# A minibinder for a PadR-family transcription regulator

The target is the transcription regulator PadR N-terminal domain-containing protein.

Target sequence: MGRSSVNGQLDLLLLSSLGAGEAHGYALIARIHERSGARIELQEGSVYPALHKLEAAGCVASRWADDDGGRRRVYALTGAGHAALARKVEEWRGFSAAVRGVLGAAS

Starting binder, the first reference: FKGWTRAELLAERAKLERQIRAVLRKYGKVEKAYDAAQEAKMKRTGDGPMNAAERKLFGKFNAKFAKLRHQLWPLNKKLREVERRLAQ

The two are predicted to dock like this:
């Protein structure tokens, strides 16, 4: 669990970042870093394999796009991706509540 | 940006956009090379582990990405502030 805590939450973070709109990989990393108050800095070596898995699962679609900065891959949520995001948010909320219950003395 | 005219803010936005595009061009080149290396690794072994040469190569890619990401973050932060001022 500890070793995979970022990996266990990586799909949630990527899907949530894509929920704000389609983006290339740099933009996803930047959104997560900013929205976390600079607490979460993902590396491309973790992010790109996870996006490939999400794409293979049908949750994310990608296309190559050209602009002044050259050719870059742009990622977007599919309908299944939006559904997966909603499900993972619900699962996270339930898990968080359960952990808070176990920690009891901190409440 | 206190006291800046709209003309000064527009000029700063254009400058920042040029700077960001230049770094993103470098990022895109690294990304293209990374994608090709990822495809080659997937063809060789699928979901299997990286060999030693691949680990070294992907480590170099991650270092290059980190350098470029850290150049972009302050520029993007400044661009957002300029855009916020222009929206007032």
């Amino acid at each position: 669990m500890g070793r995979s805590s970022v990996n266990g939450q990586l799909d949630l973070l990527l899907l949530s970042s894509l929920g704000a709109g389609e983006a290339h990989g740099y933009a996803l990393i930047a959104r997560i870093h900013e929205r976390s108050g600079a607490r979460i800095e993902l590396q491309e070596g973790s992010v790109y394999p996870a996006l490939h898995k999400l794409e293979a699962a049908g949750c994310v679609a990608s296309r190559w796009a050209d602009d002044d900065g050259g050719r870059r891959r742009v990622y977007a949520l599919t309908g299944a991706g939006h559904a997966a995001l909603a499900r993972k948010v619900e699962e996270w909320r339930g898990f968080s509540a359960a952990v808070r219950g176990v920690l009891g003395a901190a409440s | 940006f206190k006291g800046w005219t709209r003309a000064e803010l527009l000029a700063e936005r254009a400058k920042l956009e040029r700077q960001i595009r230049a770094v993103l061009r470098k990022y895109g080149k690294v990304e293209k090379a990374y994608d090709a290396a990822q495809e080659a690794k997937m063809k060789r072994t699928g979901d299997g582990p990286m060999n030693a040469a691949e680990r070294k190569l992907f480590g170099k890619f991650n270092a290059k990405f980190a350098k470029l990401r850290h150049q972009l973050w302050p520029l993007n932060k400044k661009l957002r502030e300029v855009e916020r001022r222009l929206a007032q």

All complexes here are computed models, and all effects on binding are predictions drawn from them rather than measurements.

## Helix 2 against target Y26, E41 and E44

Round 1 is R69T. Modelled in complex with the target, this variant appears to be a much weaker binder. In the reference, binder R69 rests against target Y26 and forms salt bridges with target E41 and E44. With threonine there, the binder cannot be placed reliably. A short, neutral side chain presumably lacks both the reach and the charge to engage these glutamates.

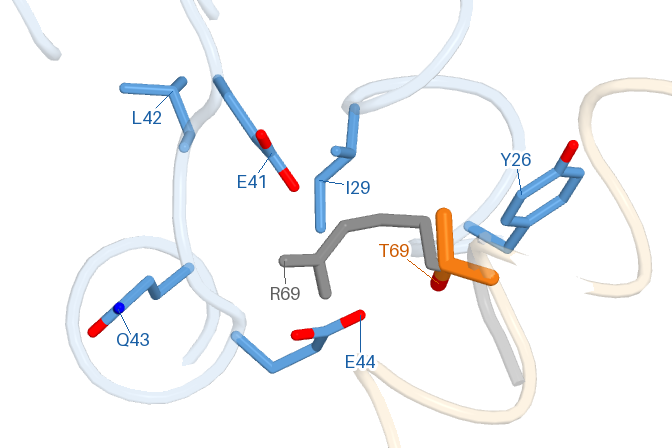
R69T laid onto the reference pose, with the old side chain in gray, the new one in orange and target residues, including Y26, E41 and E44, in blue. Dashes in these pictures mark polar contacts in a single prediction; some don't hold up in repeat predictions, and the text doesn't count them.

Round 2 takes up N76I, and the prediction is an equivalent binder. Binder N76 hydrogen-bonds to target Y26, whereas isoleucine finds no lasting partner. Elsewhere, binder E31 and R69 lose their packing against target Y48 and Y26, respectively, and binder D35 loses its salt bridge to target R73. The contacts do not explain why these losses cost so little. The reference stands.

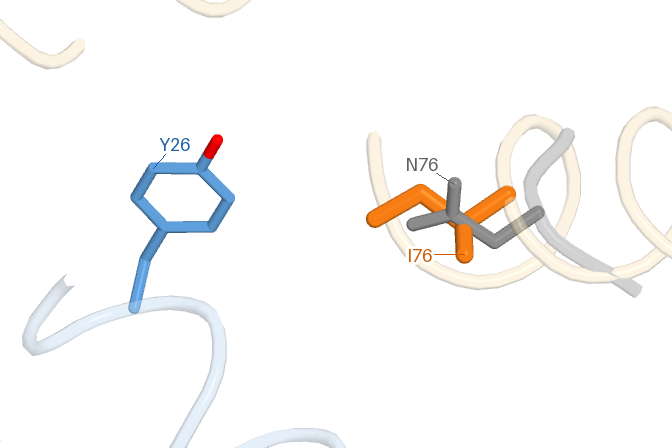
N76I beside target Y26.

Round 3 evaluates W73Y. Predicted verdict: neutral. The binder's tryptophan lies against target Y26, H33 and E41, and tyrosine keeps H33 and E41 but lets go of Y26. Binder R80 also settles against target E34. A smaller aromatic ring seems able to stand in for the indole, but tyrosine brings no advantage and is not kept.

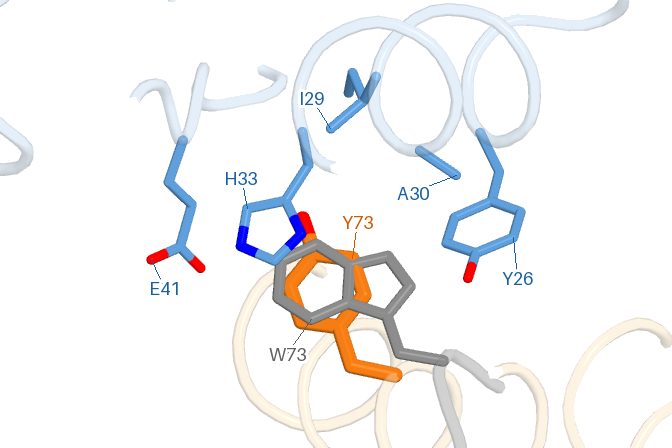
W73Y among target Y26, I29, A30, H33 and E41.

## The rim and the region around target G45 and Y48

Round 4 is R25H, on helix 1. In the modelled complex, it seems no different as a binder. Arginine and histidine both lean on G69 in a target loop. Glycine has no side chain to pair with a charge, so simple surface contact may be all this position supplies. The reference keeps R25.

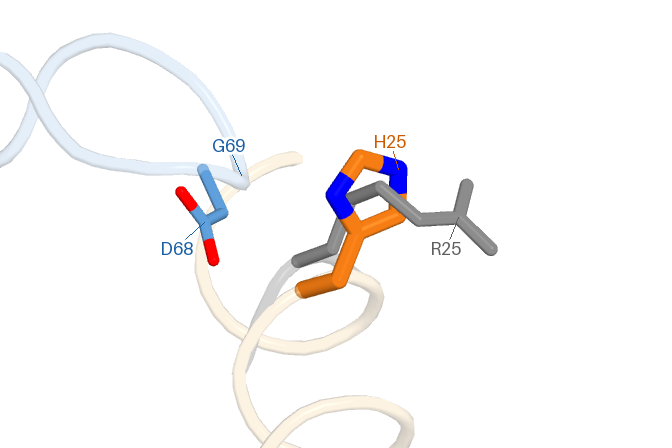
R25H next to target D68 and G69.

Round 5 considers R80Q, on helix 2, and the computed result is a comparable binder. The salt bridge from binder R80 to target E34 becomes a hydrogen bond from glutamine. A neutral donor apparently serves this carboxylate about as well as a charged one. The substitution is not carried forward.

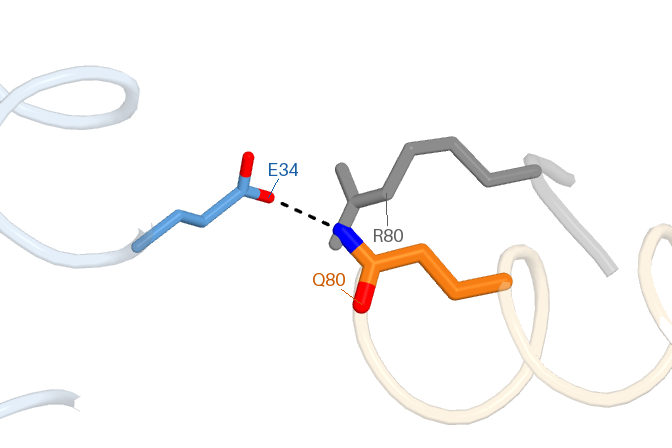
R80Q with target E34.

Round 6 assesses F65V, also on helix 2. Predicted verdict: a loss. Binder F65 sits against target E44, as does the valine, and binder R80 adds packing against target E34. The list of partners therefore does not account for the decline. Valine may cover less surface than the ring, and its β-branched shape is less suited to a helix. F65 stays.

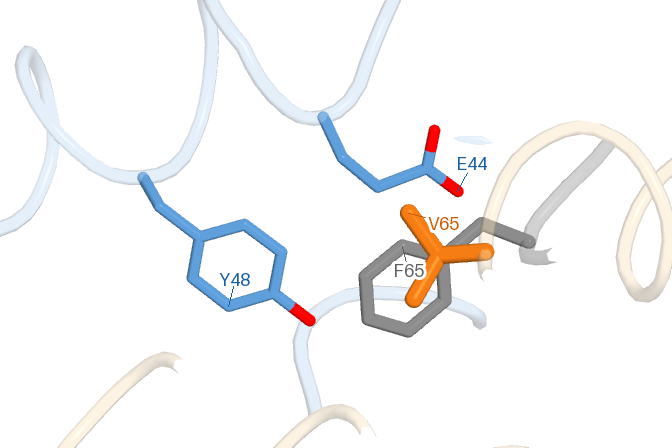
F65V near target E44 and Y48.

Round 7 is K77R, further along helix 2. Modelled with the target, the variant appears to bind much as the reference does. Neither lysine nor arginine holds a persistent contact with the target here. An exchange that preserves the charge and involves no partner would be expected to matter little, and the reference is unchanged.

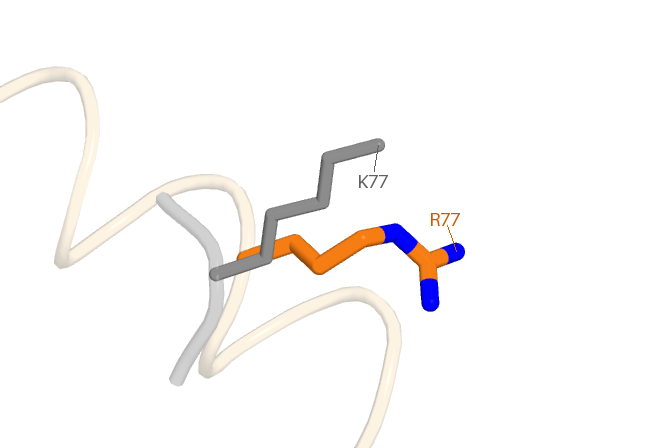
K77R, with no target residue close enough to be drawn.

Round 8 covers N62G, on helix 2, and the prediction is an equivalent binder. Glycine gives up the hydrogen bond from binder N62 to the backbone of target G45, while binder R69 gains packing against target E44. Either that hydrogen bond contributes little or the new packing offsets its loss. N62 is retained.

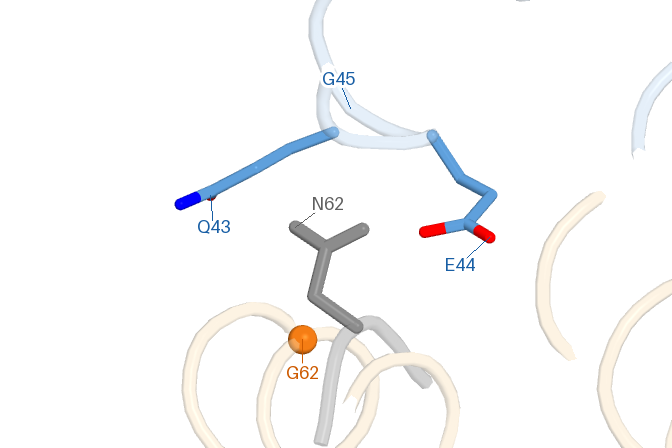
N62G alongside target Q43, E44 and G45.

Round 9 evaluates Y34H, on helix 1. Computed verdict: neutral. Histidine takes over the binder tyrosine's contact with target Y48, which suggests that either flat ring can serve. New contacts appear between binder M42 and target H52 and between binder F65 and target Y48, without a net benefit. The starting design remains the reference.

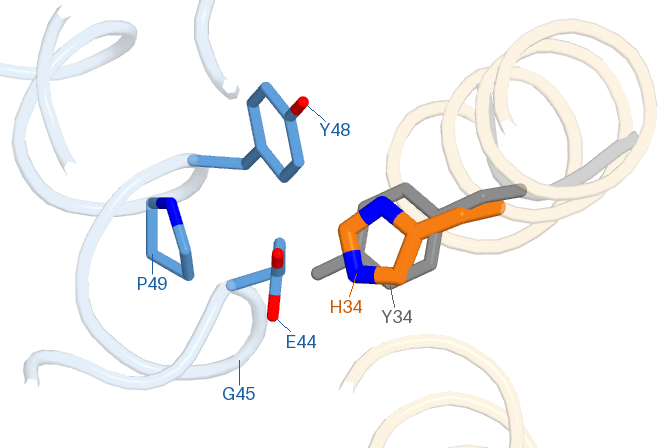
Y34H with target E44, G45, Y48 and P49.

## Charged side chains facing target E41, E44 and Y48

Round 10 is R69Y. In the model, this variant looks like a far weaker binder, and it is set aside. No dependable binding arrangement emerges. Tyrosine is large and could in principle lie against target Y26 as arginine does, but it cannot form the salt bridges to target E41 and E44. Bulk and a hydroxyl seem to be no replacement for the positive charge.

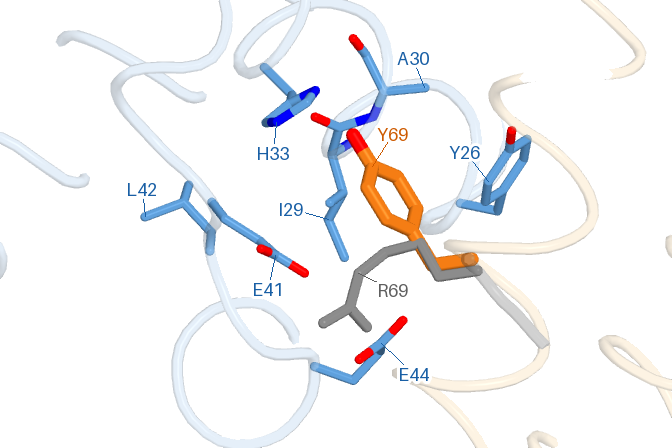
R69Y overlaid on the reference pose, near target Y26, H33, E41 and E44.

Round 11 takes up R69L, and the prediction is a severely impaired binder, with its position on the target left uncertain. Leucine favors helices, so the result with threonine is unlikely to reflect helix stability alone. The more plausible common cause is that target E41 and E44 lose their cationic partner. The reference keeps R69.

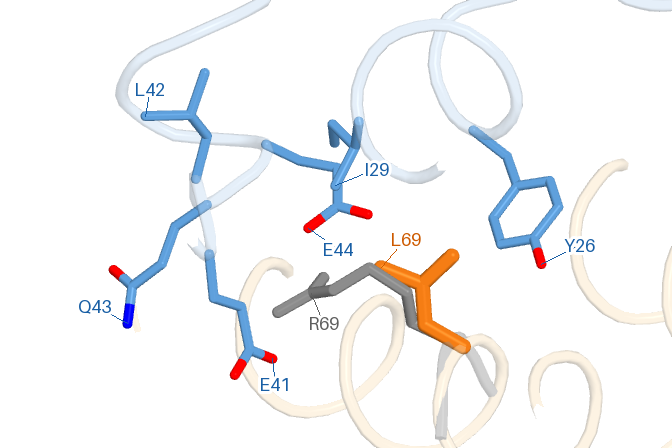
R69L laid onto the reference pose, with target Y26, I29, E41 and E44.

Round 12 assesses E31S, on helix 1. Predicted verdict: a large loss. Binder E31 both hydrogen-bonds to target Y48 and lies against it, and the serine variant yields no trustworthy complex. Serine can form hydrogen bonds, but it is probably too short to reach the same partner or supply the same packing. E31 stays.

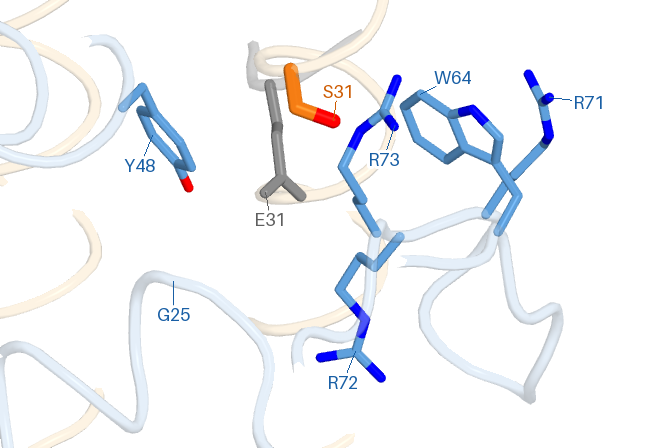
E31S superposed on the reference pose, near target Y48, W64, R72 and R73.

Round 13 is R69M. Modelled with the target, it appears to be a much weaker binder and is dropped. Methionine is long and flexible, a fair imitation of the aliphatic stem of arginine, yet the binder again has no reliable placement. Taken with threonine, tyrosine and leucine, this points to the charged guanidinium group, paired with target E41 and E44, as the feature that matters.

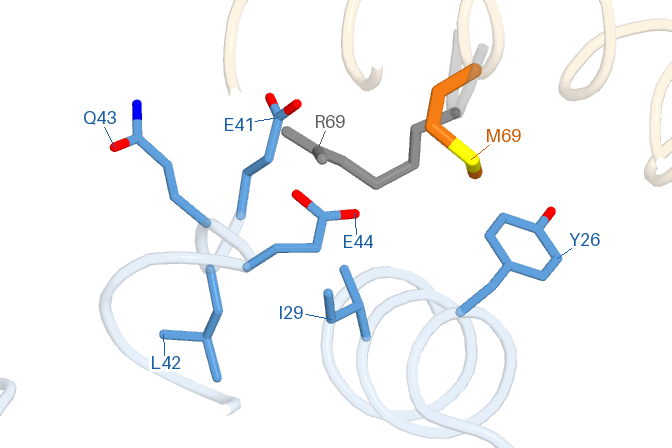
R69M laid onto the reference pose, beside target Y26, E41 and E44.

## Aromatic side chains around target Y26

Round 14 considers W73F, and the prediction is a greatly improved binder. Phenylalanine keeps the tryptophan's contacts with target Y26, H33 and E41 and adds target I29, although binder R69 no longer rests on Y26. A compact, nonpolar ring may seat better against this target helix. Tyrosine did not reach I29 and brought no gain, which suggests that the absence of a hydroxyl matters as well as size. The W73F variant becomes the reference.

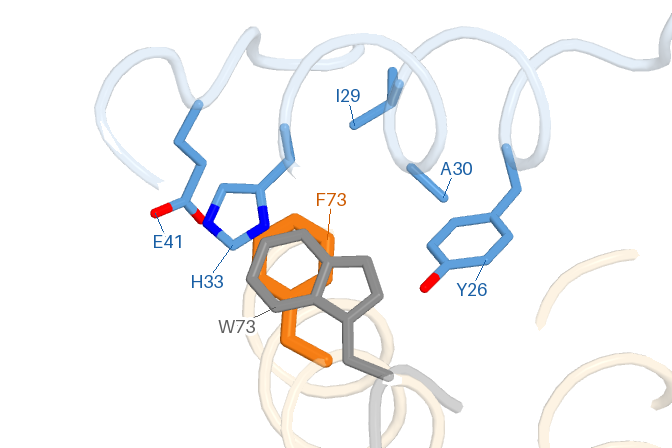
W73F among target Y26, I29, A30, H33 and E41.

Round 15 evaluates Y27L, on helix 1 of the new reference. Computed verdict: a large loss. Binder Y27 touches target Y26 and E44 and hydrogen-bonds to E44, while leucine retains only Y26. Binder F73 also shifts from target I29 to A30. Tyrosine seems to suit this mixed surface by offering both a ring and a polar tip, though this substitution cannot separate their roles. Y27 is kept.

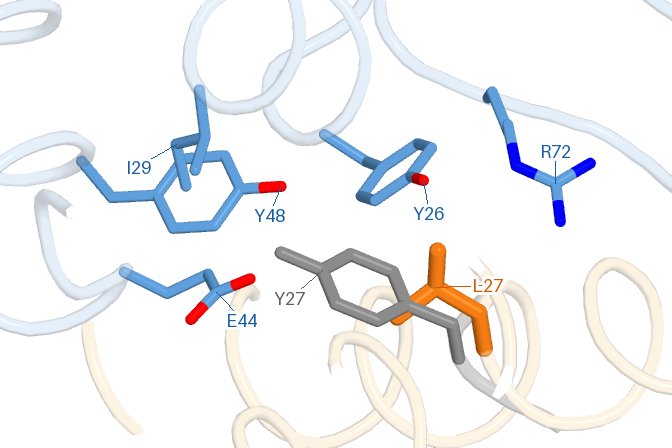
Y27L with target Y26, I29, E44, Y48 and R72.

Round 16 is F73H. In the modelled complex, it seems a weaker binder than the reference. Histidine stays against target Y26 and H33 and adds hydrogen bonding to Y26, but loses target I29 and E41. Binder Y27 gains a hydrogen bond to target Y48. The new polar contacts apparently do not repay the lost packing, perhaps because histidine is costlier to remove from water. F73 remains.

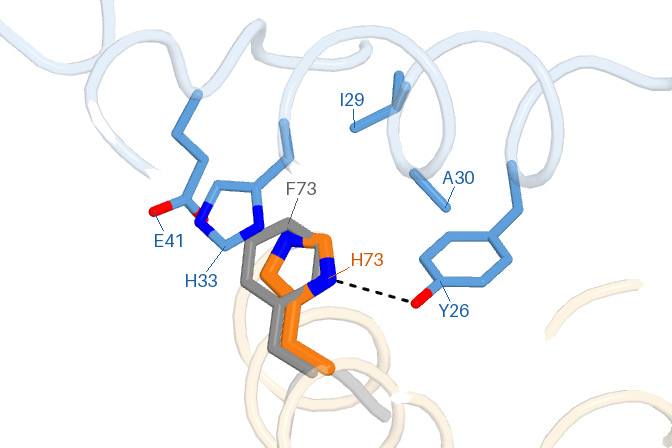
F73H among target Y26, I29, A30, H33 and E41.

## Helix 1 against target Y48 and the strands

Round 17 takes up D35L, and the prediction is an improved binder. In the reference, binder D35 forms a salt bridge with target R73. Leucine gives that up and instead nestles against target Y48, W64 and R73, while binder E31 gains a hydrogen bond to the backbone of target R73. The aromatic rings and the arginine's stem offer a largely nonpolar surface, which probably rewards burial more than charge pairing. W73F + D35L becomes the reference.

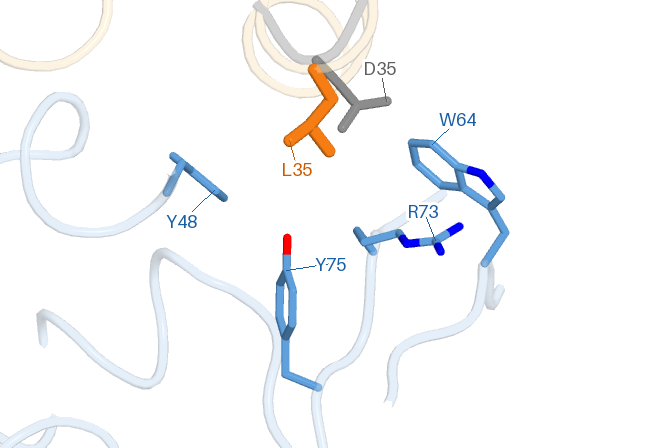
D35L with target Y48, W64, R73 and Y75.

Round 18 assesses E31P. Predicted verdict: a large loss. Proline holds none of the glutamate's contacts with target Y48 or the backbone of target R73. Binder R21, R25 and R69 also lose their packing against target D68, G69 and E41, respectively, while binder Q38 picks up target P49. As with serine, the missing glutamate is a likely cause, and proline may also distort helix 1. The substitution is discarded.

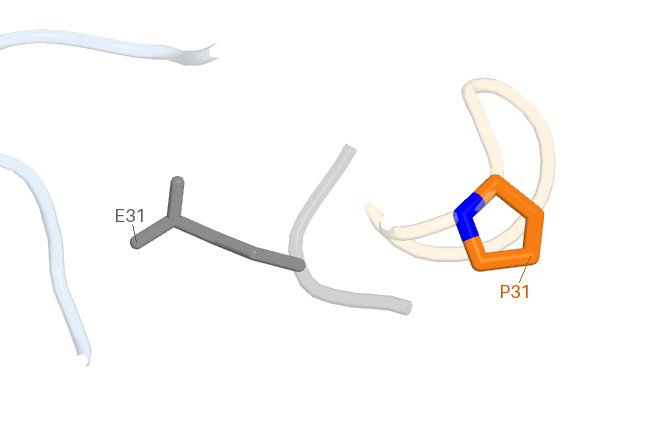
E31P, with the old binder laid onto the new pose and no target residue close enough to be drawn.

## The whole interface

The highest-ranked variant in the series is W73F + D35L. It is predicted to bind far better than the starting design, and its interface is modelled with confidence.

Final binder: FKGWTRAELLAERAKLERQIRAVLRKYGKVEKAYLAAQEAKMKRTGDGPMNAAERKLFGKFNAKFAKLRHQLFPLNKKLREVERRLAQ

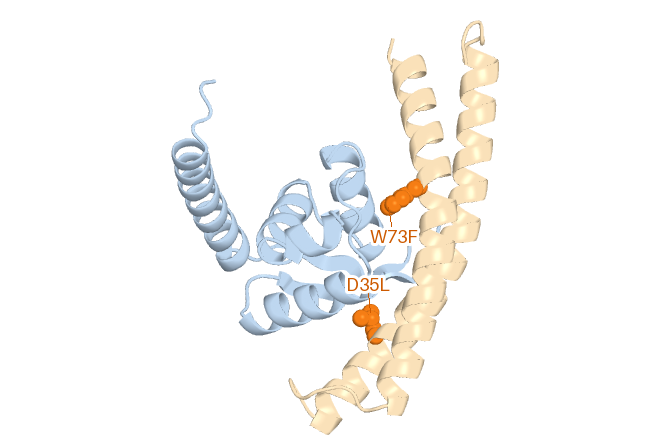
The final complex, with the target in pale blue, the binder in pale orange and the substituted side chains L35 and F73 as orange spheres.

The predictions favor a binder anchored by R69, E31 and Y27. Position 69 calls for a long, positively charged side chain facing target E41 and E44, since every neutral replacement tried fares far worse. Position 31 favors glutamate, which reaches target Y48 and the backbone of target R73. Position 27 favors tyrosine, which spans target Y26 and E44.

Around these anchors, the models prefer well-fitted nonpolar side chains: phenylalanine at binder position 73 against target Y26, I29, H33 and E41, leucine at 35 against target Y48, W64 and R73, and phenylalanine at 65 against target E44. Binder positions 25, 34, 62, 76, 77 and 80 each tolerate the one substitution tried, with no predicted gain.

The predictions argue against removing the charge at binder position 69, placing serine or proline at 31, exchanging the rings at 27 and 65 for smaller aliphatic groups, and trading nonpolar packing at 73 for hydrogen bonds.